# Shaping a nanobody against a putative pterin-4-alpha-carbinolamine dehydratase

The target is a small protein, a putative pterin-4-alpha-carbinolamine dehydratase. The site spans several helices and an adjoining loop, where charged side chains lie beside hydrophobic ones.

Target sequence: MMRLSETEITEELKKIEGWAIKDNKLHKEFQFDSFNQAFGFMTRAAMEIEKMNHHPEWFNVYNRITVDLTTHDAGGITNNDINLARILNSLV

Starting nanobody: QVQLVESGGGLVQAGGSLRLSCAASGFTVSNNDMHWYRQAPGKEREWVAAIFSRSGETHYADSVKGRFTISRDNAKNTVYLQMNSLKPEDTAVYYCNVLLAGRGISLGNYWGQGTQVTVSS

The predicted pose of the binder on its target:
Amino acid sequence: MMRLSETEITEELKKIEGWAIKDNKLHKEFQFDSFNQAFGFMTRAAMEIEKMNHHPEWFNVYNRITVDLTTHDAGGITNNDINLARILNSLV
Amino acid sequence: QVQLVESGGGLVQAGGSLRLSCAASGFTVSNNDMHWYRQAPGKEREWVAAIFSRSGETHYADSVKGRFTISRDNAKNTVYLQMNSLKPEDTAVYYCNVLLAGRGISLGNYWGQGTQVTVSS
């Protein structure tokens, strides 16, 4: 669990669609057709999050979900954050 | 059952070209981000290229940008890597990769068996 450098993060962002660095966290907004679809996404995501024991900061309003990823113990972005971003993309 | 099968590798002179194929089954290529990785002997596996499912955008490692092109044929459920201006340092086993989750598929990275590319100087 090592904090990634800016260069390492930039290279990893090439591999994960729609994520960016915002306020020193990985950031993405997901939008769905309905609340039910957004909530269903969060439910499926929560099962994978529980398995990896690495939790996002996320916020839901209606059909939109804003996600910010960081590793508090490392004071920055780690491979755990990158891996969760990839998982969230695969669940859309 | 998820399966990825790479082909098209071989021995080629520096400056030459090869086209690699990755035939996929058990999931739909157009619905998933698809990647190529490579691994040279004694080295860690390194990322080479990606094609994103939603946008269709392609991205490349700096070492191959401008020389390699990833593409897909959705009707054949197949991903390609066109490799031009090959160099000896491109010598590696090339792997196709997808990250899948949910719906009766175990979360994880799925890999093919790889195809050997050897570039002679």

All structures and outcomes here are computed, and none is measured in a laboratory. Numbering runs sequentially along each chain rather than following an antibody scheme. Target residues are labelled as such, and all others belong to the binder.

At the start, His35, Trp47, Phe52 and His59 gather around target residues Lys14 to Glu17, while Asp62 forms a salt bridge with target Lys14. The third binding loop, CDR3, reaches target Glu48, Arg86 and Ile87. Each trial is compared with the parent sequence, meaning the best design so far.

## Trial 1: Gly102Asn

Gly102, in CDR3, has no steady contact with the target. Replacing it with asparagine is predicted to boost binding, and the change is kept. Asn102 has no steady partner either, but Asn97 gains a hydrogen bond to target Arg86 and the Gly104 backbone gains one to target Arg44, while some other contacts lapse. The benefit may be indirect, since asparagine restricts a loop more than glycine does.

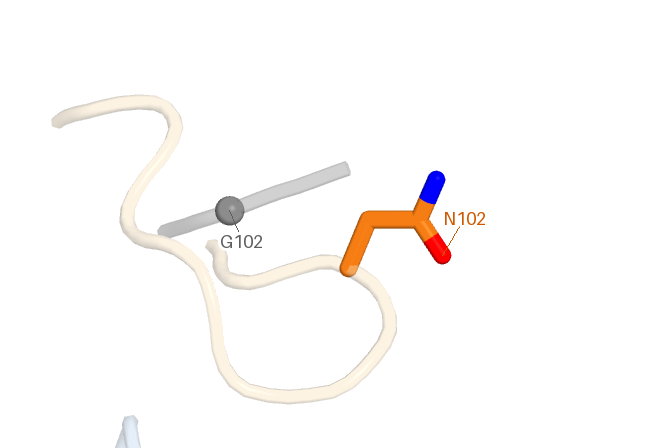
Gly102Asn, with the old binder laid onto the new pose, the old residue gray and the new one orange; target residues, blue in close-ups, are too distant to appear. Each close-up shows one of several predicted models, with close polar atoms joined by dashes; the description keeps to bonds found in a majority of the models.

## Trial 2: His35Glu/Leu99Phe

His35 in CDR1 rests against target Lys15, and Leu99 in CDR3 against target Arg86, Ile87 and Ser90. The pair is predicted to diminish binding greatly and is dropped. No reliable binding orientation emerges, so neither replacement can be singled out.

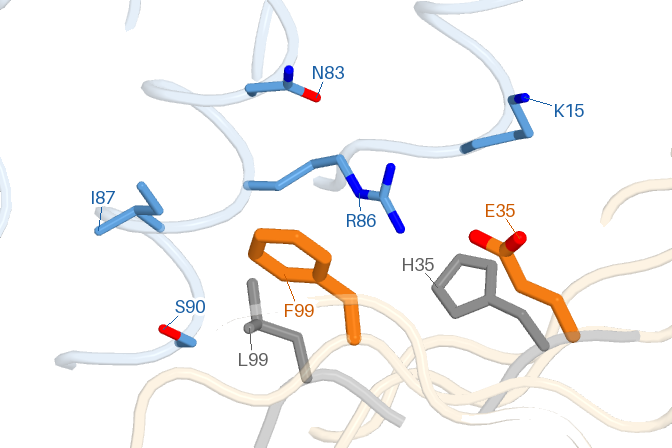
His35Glu/Leu99Phe with target Lys15, Arg86, Ile87 and Ser90.

## Trial 3: Ser55Leu/Ser106Lys

Ser55 in CDR2 hydrogen-bonds to target Glu17, while Ser106 in CDR3 lies against target Glu48. Predicted binding diminishes sharply, so the parent sequence stays. Neither new residue holds a steady contact, and gains elsewhere do not compensate. Leucine cannot supply serine's hydrogen bond, which may explain part of the loss.

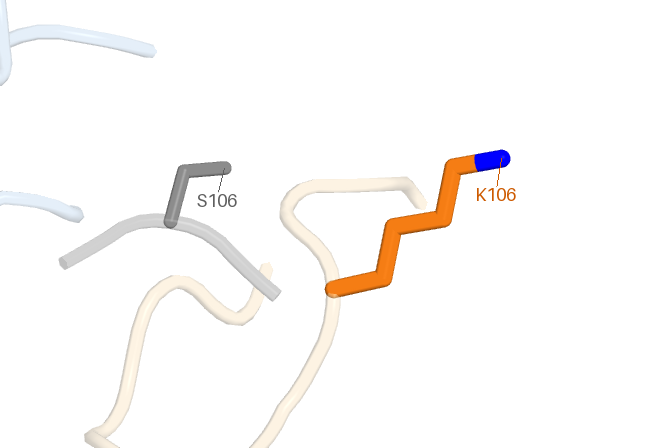
Ser106Lys, with the old binder laid onto the new pose and no target residue near enough to draw.

## Trial 4: Ser55Asn

Here Ser55, the partner of target Glu17, changes alone. Asparagine is predicted to diminish binding and is not kept. It still hydrogen-bonds to that glutamate, so the contacts do not explain the result, though serine's smaller size may matter.

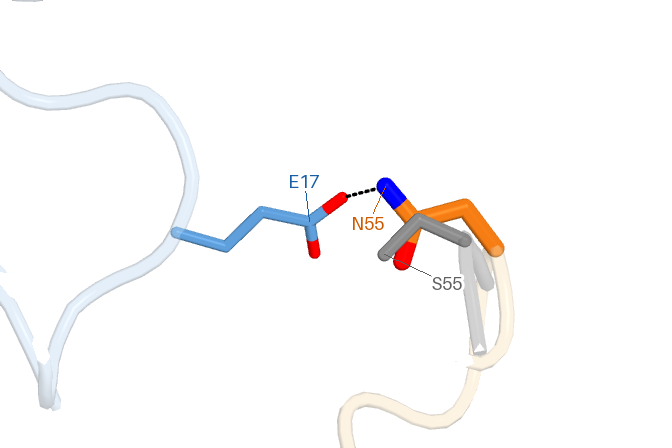
Ser55Asn beside target Glu17.

## Trial 5: His59Arg/Ile105Gly/Asn109Asp

His59 in CDR2 leans on target Lys14. In CDR3, Ile105 grazes target Arg44 and Leu91, and Asn109 now only brushes target Arg86. Together the replacements are predicted to boost binding, and all three enter the parent sequence.

The nanobody shifts on the target. Arg59 hydrogen-bonds to the backbone of target Leu13, Lys14 and Ile16, Asp109 forms a salt bridge with target Arg86, and Gly105 lightly meets target Glu48 and Lys51. Arginine plausibly suits the carbonyls exposed at a helix end, and aspartate complements a positive charge, but this trial cannot divide the credit.

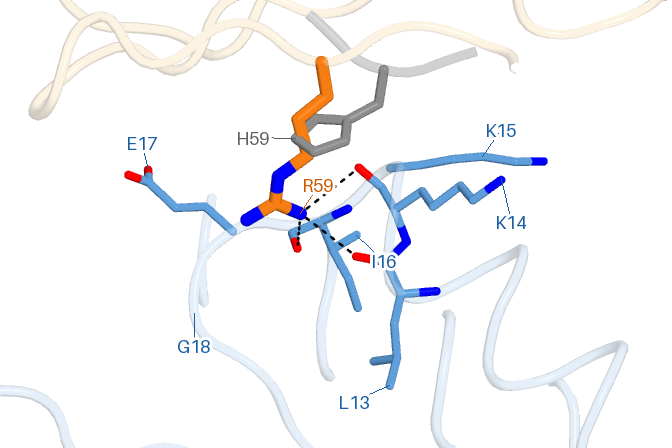
His59Arg beside target residues Leu13 to Gly18.

## Trial 6: Asn32Tyr/Leu107Ser

Asn32 in CDR1 lacks a steady partner, whereas Leu107 in CDR3 sits against target Glu48 and Ile87. The prediction is a boost in binding, and both replacements are carried forward.

Tyr32 skims target Ser90, and Ser107 hydrogen-bonds to target Glu48 while still touching target Ile87. New backbone hydrogen bonds link Leu99 to target Ser90 and Asn102 to target Glu48. A small polar residue may let CDR3 settle closer, although the tyrosine could also contribute.

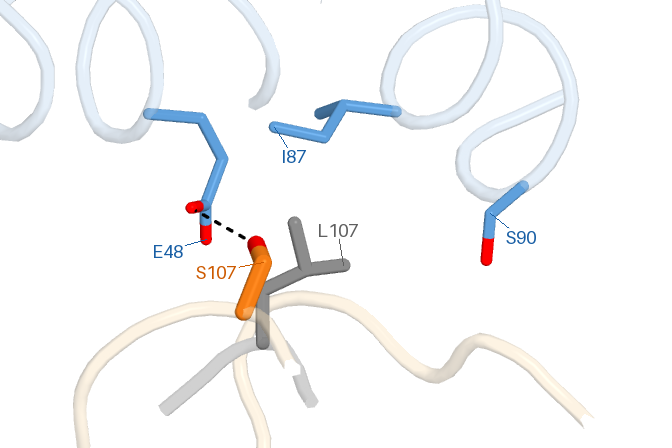
Leu107Ser with target Glu48, Ile87 and Ser90.

## Trial 7: Phe52Asn/Ser55Tyr

Phe52 in CDR2 covers target Lys15, Ile16 and Glu17, and Ser55 bonds to the last of these. This combination is predicted to diminish binding severely and is discarded. The nanobody cannot be placed with confidence. Losing the ring at 52 or adding bulk at 55 could be responsible.

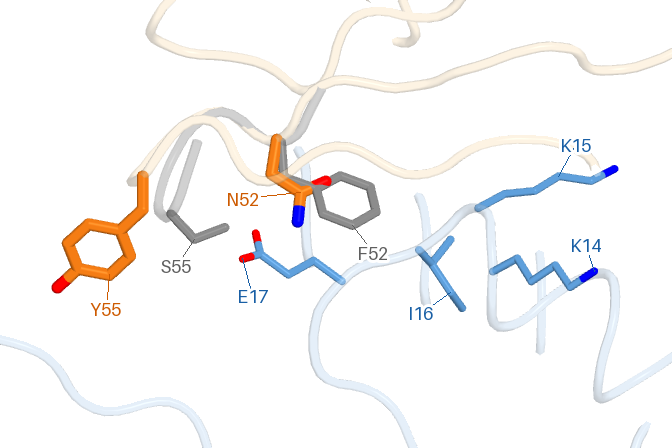
Phe52Asn/Ser55Tyr laid onto the earlier pose, with target residues Lys14 to Glu17.

## Trial 8: Ala101Pro

Ala101 in CDR3 touches target Glu48 and Leu91. Proline is predicted to leave binding about unchanged, so alanine stays. Pro101 rests on target Ser90 and Leu91, while the backbone hydrogen bond from Leu99 to target Ser90 disappears. The gains and losses may roughly cancel.

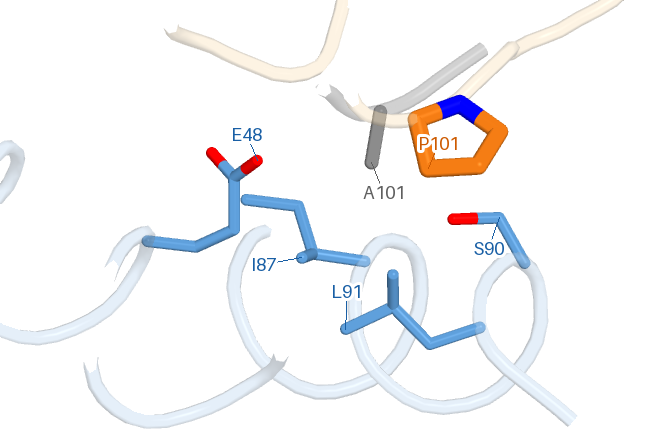
Ala101Pro with target Glu48, Ile87, Ser90 and Leu91.

## Trial 9: Arg59Tyr

In the parent sequence, Arg59 donates hydrogen bonds to the backbone of target Leu13 and Lys14. With tyrosine, predicted binding is greatly diminished, and arginine is retained. Tyr59 makes only glancing contact with target Lys14. Because this replacement comes alone, it suggests that arginine's reach and hydrogen bonding matter here.

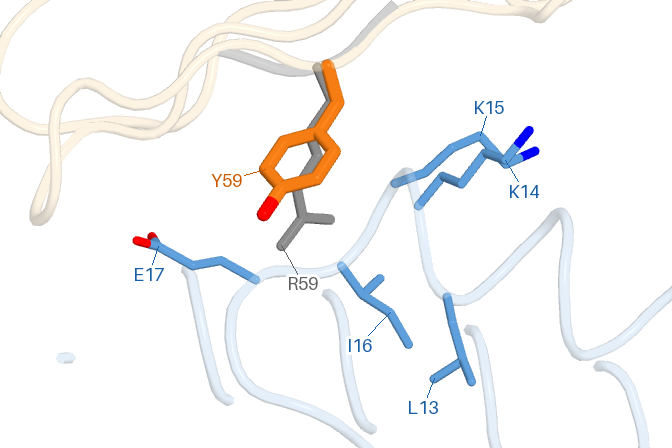
Arg59Tyr beside target residues Leu13 to Glu17.

## Trial 10: Asp109Tyr

Asp109 holds the salt bridge to target Arg86. The replacement is predicted to diminish binding and is set aside. Tyr109 both hydrogen-bonds to that arginine and lies against it, but these neutral contacts apparently do not make up for the charge pair.

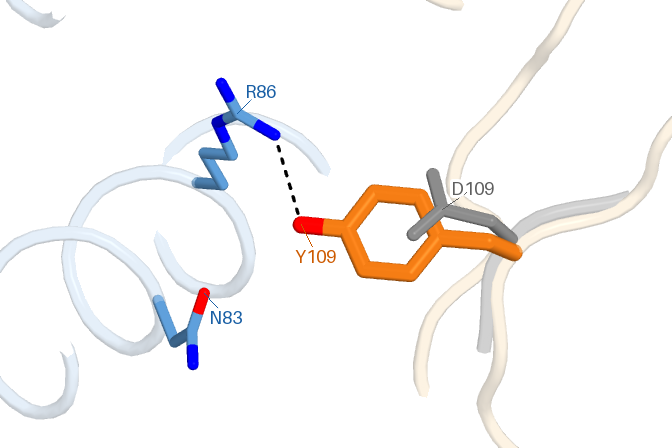
Asp109Tyr with target Asn83 and Arg86.

## Trial 11: Tyr32Ser/Phe52Arg/Ser107Tyr

Tyr32 brushes target Ser90, Phe52 covers target Lys15 to Glu17, and Ser107 engages target Glu48 and Ile87. Changing all three diminishes predicted binding steeply, leaving the parent sequence in place. There is no dependable pose to inspect, and with all three binding loops altered, the cause remains open.

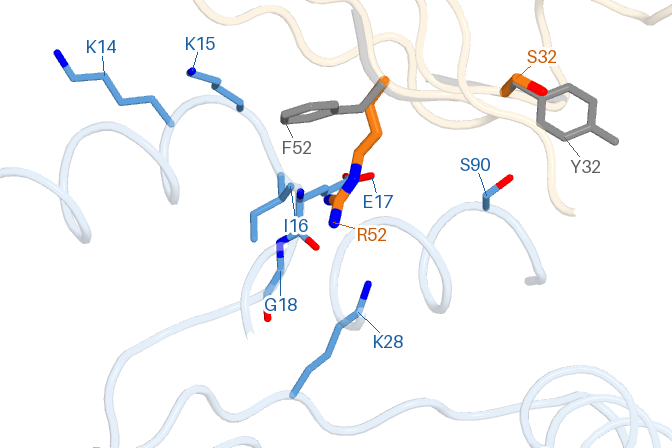
Tyr32Ser and Phe52Arg laid onto the earlier pose, with target Lys14 to Gly18, Lys28 and Ser90.

## Trial 12: Phe52Glu

Phe52, lying across target Lys15 to Glu17, now changes alone. Glutamate is predicted to diminish binding greatly and is rejected. This single replacement is enough to leave the pose uncertain. A charged side chain probably cannot stand in for the broad nonpolar ring, and it may also repel target Glu17.

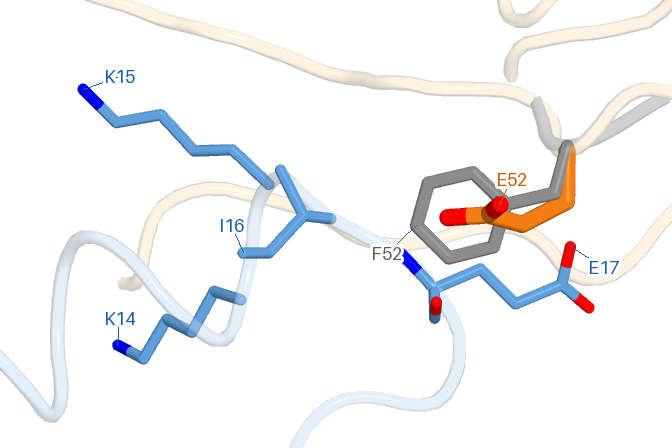
Phe52Glu laid onto the earlier pose, with target residues Lys14 to Glu17.

## Trial 13: Tyr32Asp/Asp33Glu/Ser107Leu

Tyr32 grazes target Ser90, its CDR1 neighbour Asp33 sits near the similarly charged target Glu17, and Ser107 contacts target Glu48 and Ile87. The set is predicted to diminish binding sharply, and none of it is kept.

Asp32 has no steady contact. Glu33 gains a hydrogen bond to target Asn89 but remains near target Glu17. Leu107 keeps the packing without the hydrogen bond to target Glu48, and Leu99 loses its backbone bond to target Ser90. This fits a preference for serine at 107 without isolating it.

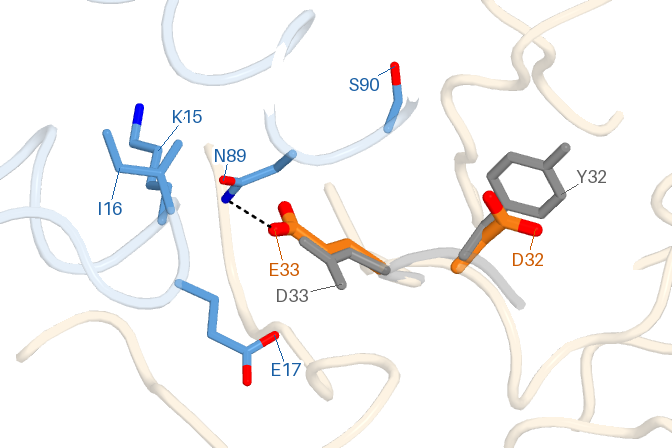
Tyr32Asp and Asp33Glu with target Lys15 to Glu17, Asn89 and Ser90.

## Trial 14: Phe52His/Ser106Met

Phe52 rests on target Lys15 to Glu17, while Ser106 just reaches target Lys51. Modelled binding is much diminished, so the parent sequence stands. No trustworthy pose results. Histidine's smaller, more polar ring may be a poor substitute, though methionine could share the blame.

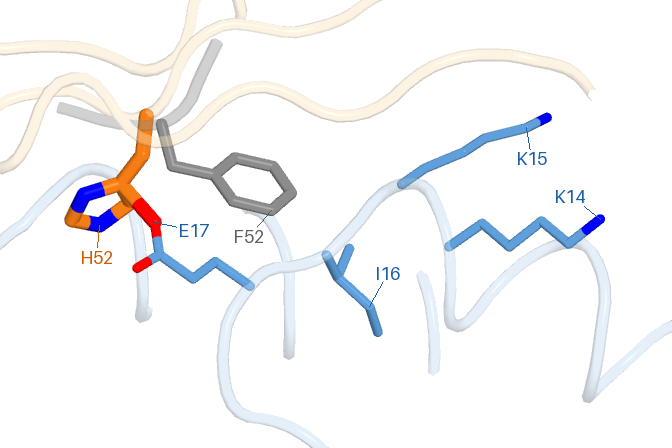
Phe52His beside target residues Lys14 to Glu17.

## Trial 15: Asp33Lys/Ser55Arg

Both positions lie by target Glu17, Asp33 as a like charge and Ser55 as a hydrogen-bond partner. Making them positive is predicted to diminish binding severely, and the pair is dropped. The complex has no well-defined arrangement. These long side chains may crowd the site or be repelled by target Lys14 and Lys15.

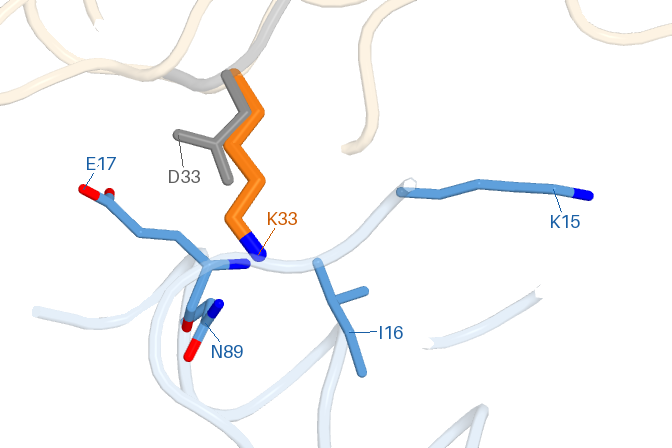
Asp33Lys laid onto the earlier pose, with target Lys15 to Glu17 and Asn89.

## Trial 16: Phe52Met/Gly105Leu

Phe52 covers target Lys15 to Glu17, and the Gly105 backbone hydrogen-bonds to target Lys51. The replacements greatly diminish predicted binding and are not adopted. Met52 touches the same residues as the ring did, whereas Leu105 has no steady contact. The cost could lie in less snug packing at 52, lost glycine flexibility at 105, or both.

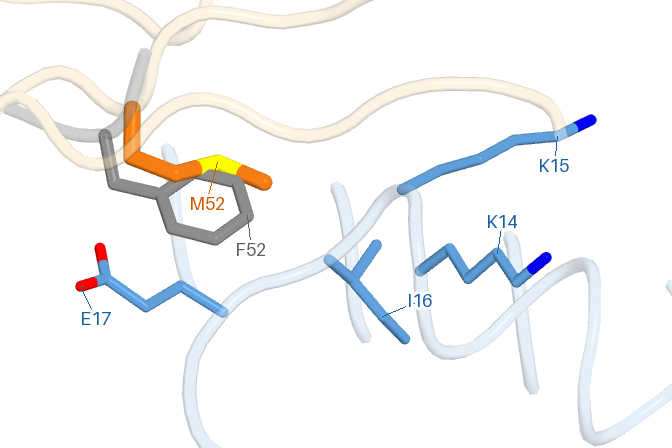
Phe52Met beside target residues Lys14 to Glu17.

## Trial 17: Arg59Met/Asp109Gln

Arg59 bonds to the backbone of target Leu13 and Lys14, and Asp109 pairs with target Arg86. Removing both charges is predicted to diminish binding, so both stay. Met59 only lies against target Lys14, and Gln109 offers target Arg86 a neutral hydrogen bond. As in trials 9 and 10, the charged residues appear to be the better partners.

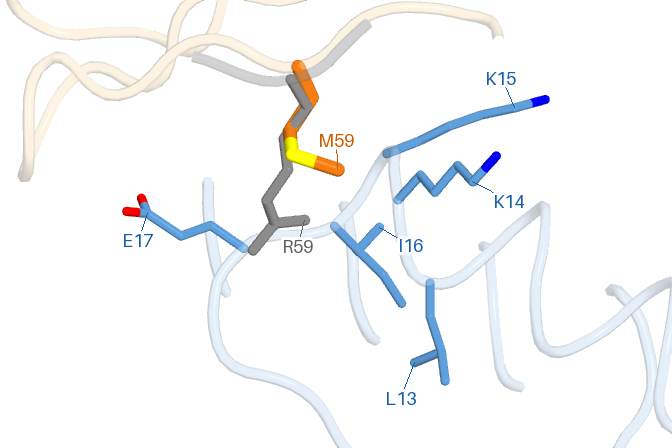
Arg59Met beside target residues Leu13 to Glu17.

## Trial 18: Asp33Leu/Phe52Tyr

Asp33 lies close to target Glu17, at the edge of the stretch that Phe52 covers. Binding is predicted to diminish steeply, and the parent sequence is unchanged. No reliable pose is found. Even tyrosine's extra hydroxyl may be unwelcome, but its effect cannot be separated from that of leucine.

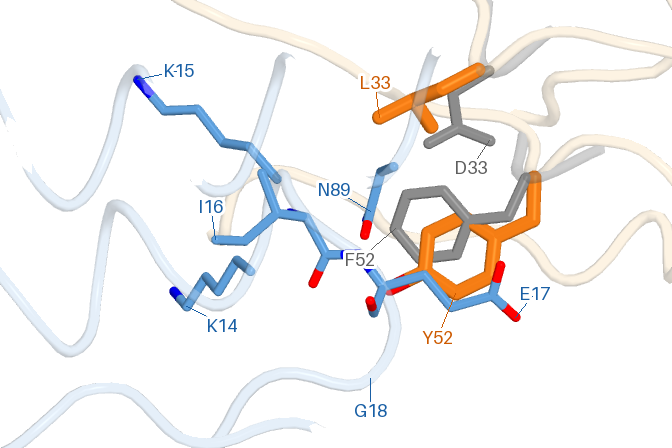
Asp33Leu/Phe52Tyr laid onto the earlier pose, with target Lys14 to Gly18 and Asn89.

## Trial 19: Asp33Asn/Leu99Thr

Asp33 neighbours target Glu17, while Leu99 rests on target Arg86 and Ile87 and bonds through its backbone to target Ser90. The pair is predicted to diminish binding greatly and is discarded. The binder's placement becomes uncertain. Lost leucine packing might outweigh any relief of charge repulsion, or Asp33 may have a role that its contacts do not reveal.

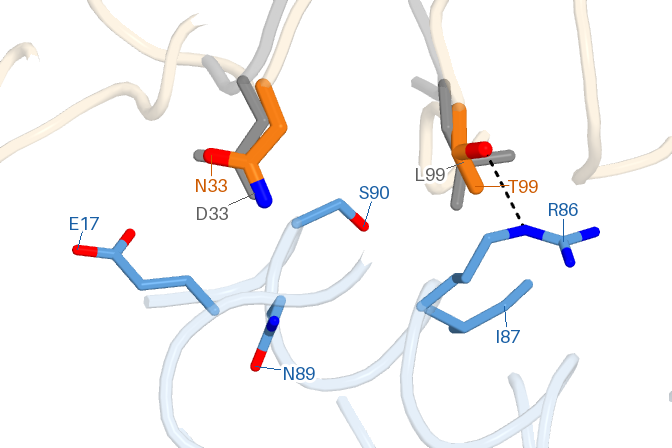
Asp33Asn/Leu99Thr with target Glu17, Arg86, Ile87, Asn89 and Ser90.

## The resulting design

The best design overall comes from trial 6 and carries Asn32Tyr/His59Arg/Gly102Asn/Ile105Gly/Leu107Ser/Asn109Asp. Together these replacements are predicted to boost binding greatly over the start, and the interface is modelled with confidence.

Final nanobody: QVQLVESGGGLVQAGGSLRLSCAASGFTVSNYDMHWYRQAPGKEREWVAAIFSRSGETRYADSVKGRFTISRDNAKNTVYLQMNSLKPEDTAVYYCNVLLANRGGSSGDYWGQGTQVTVSS

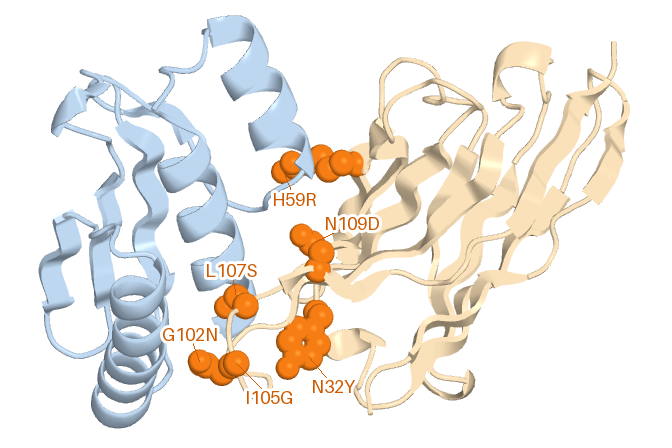
The whole final complex, with the target pale blue, the binder pale orange and the side chains that differ from the start as orange spheres.

## What this target wants from a binder

Along target Leu13 to Glu17, the predictions favor phenylalanine at 52 for packing, a small serine at 55 for hydrogen bonding, and arginine at 59 to reach the target backbone. Single replacements support each choice. His35, Trp47 and Asp62 also contact this stretch, but none is tested alone.

On the other helices, the predictions favor aspartate at 109 opposite target Arg86, along with asparagine over glycine at 102. The preferred design also has leucine at 99 against target Arg86 and Ile87, glycine at 105 by target Lys51, and serine at 107 bonding to target Glu48, although this evidence comes from combined replacements. Position 101 accepts alanine or proline.

The predictions argue against replacing Phe52, enlarging Ser55, or removing the charges at 59 and 109. They also counsel caution at Asp33. Despite its apparent repulsion with target Glu17, every variant that changes it, always alongside other replacements, is predicted to bind far more weakly.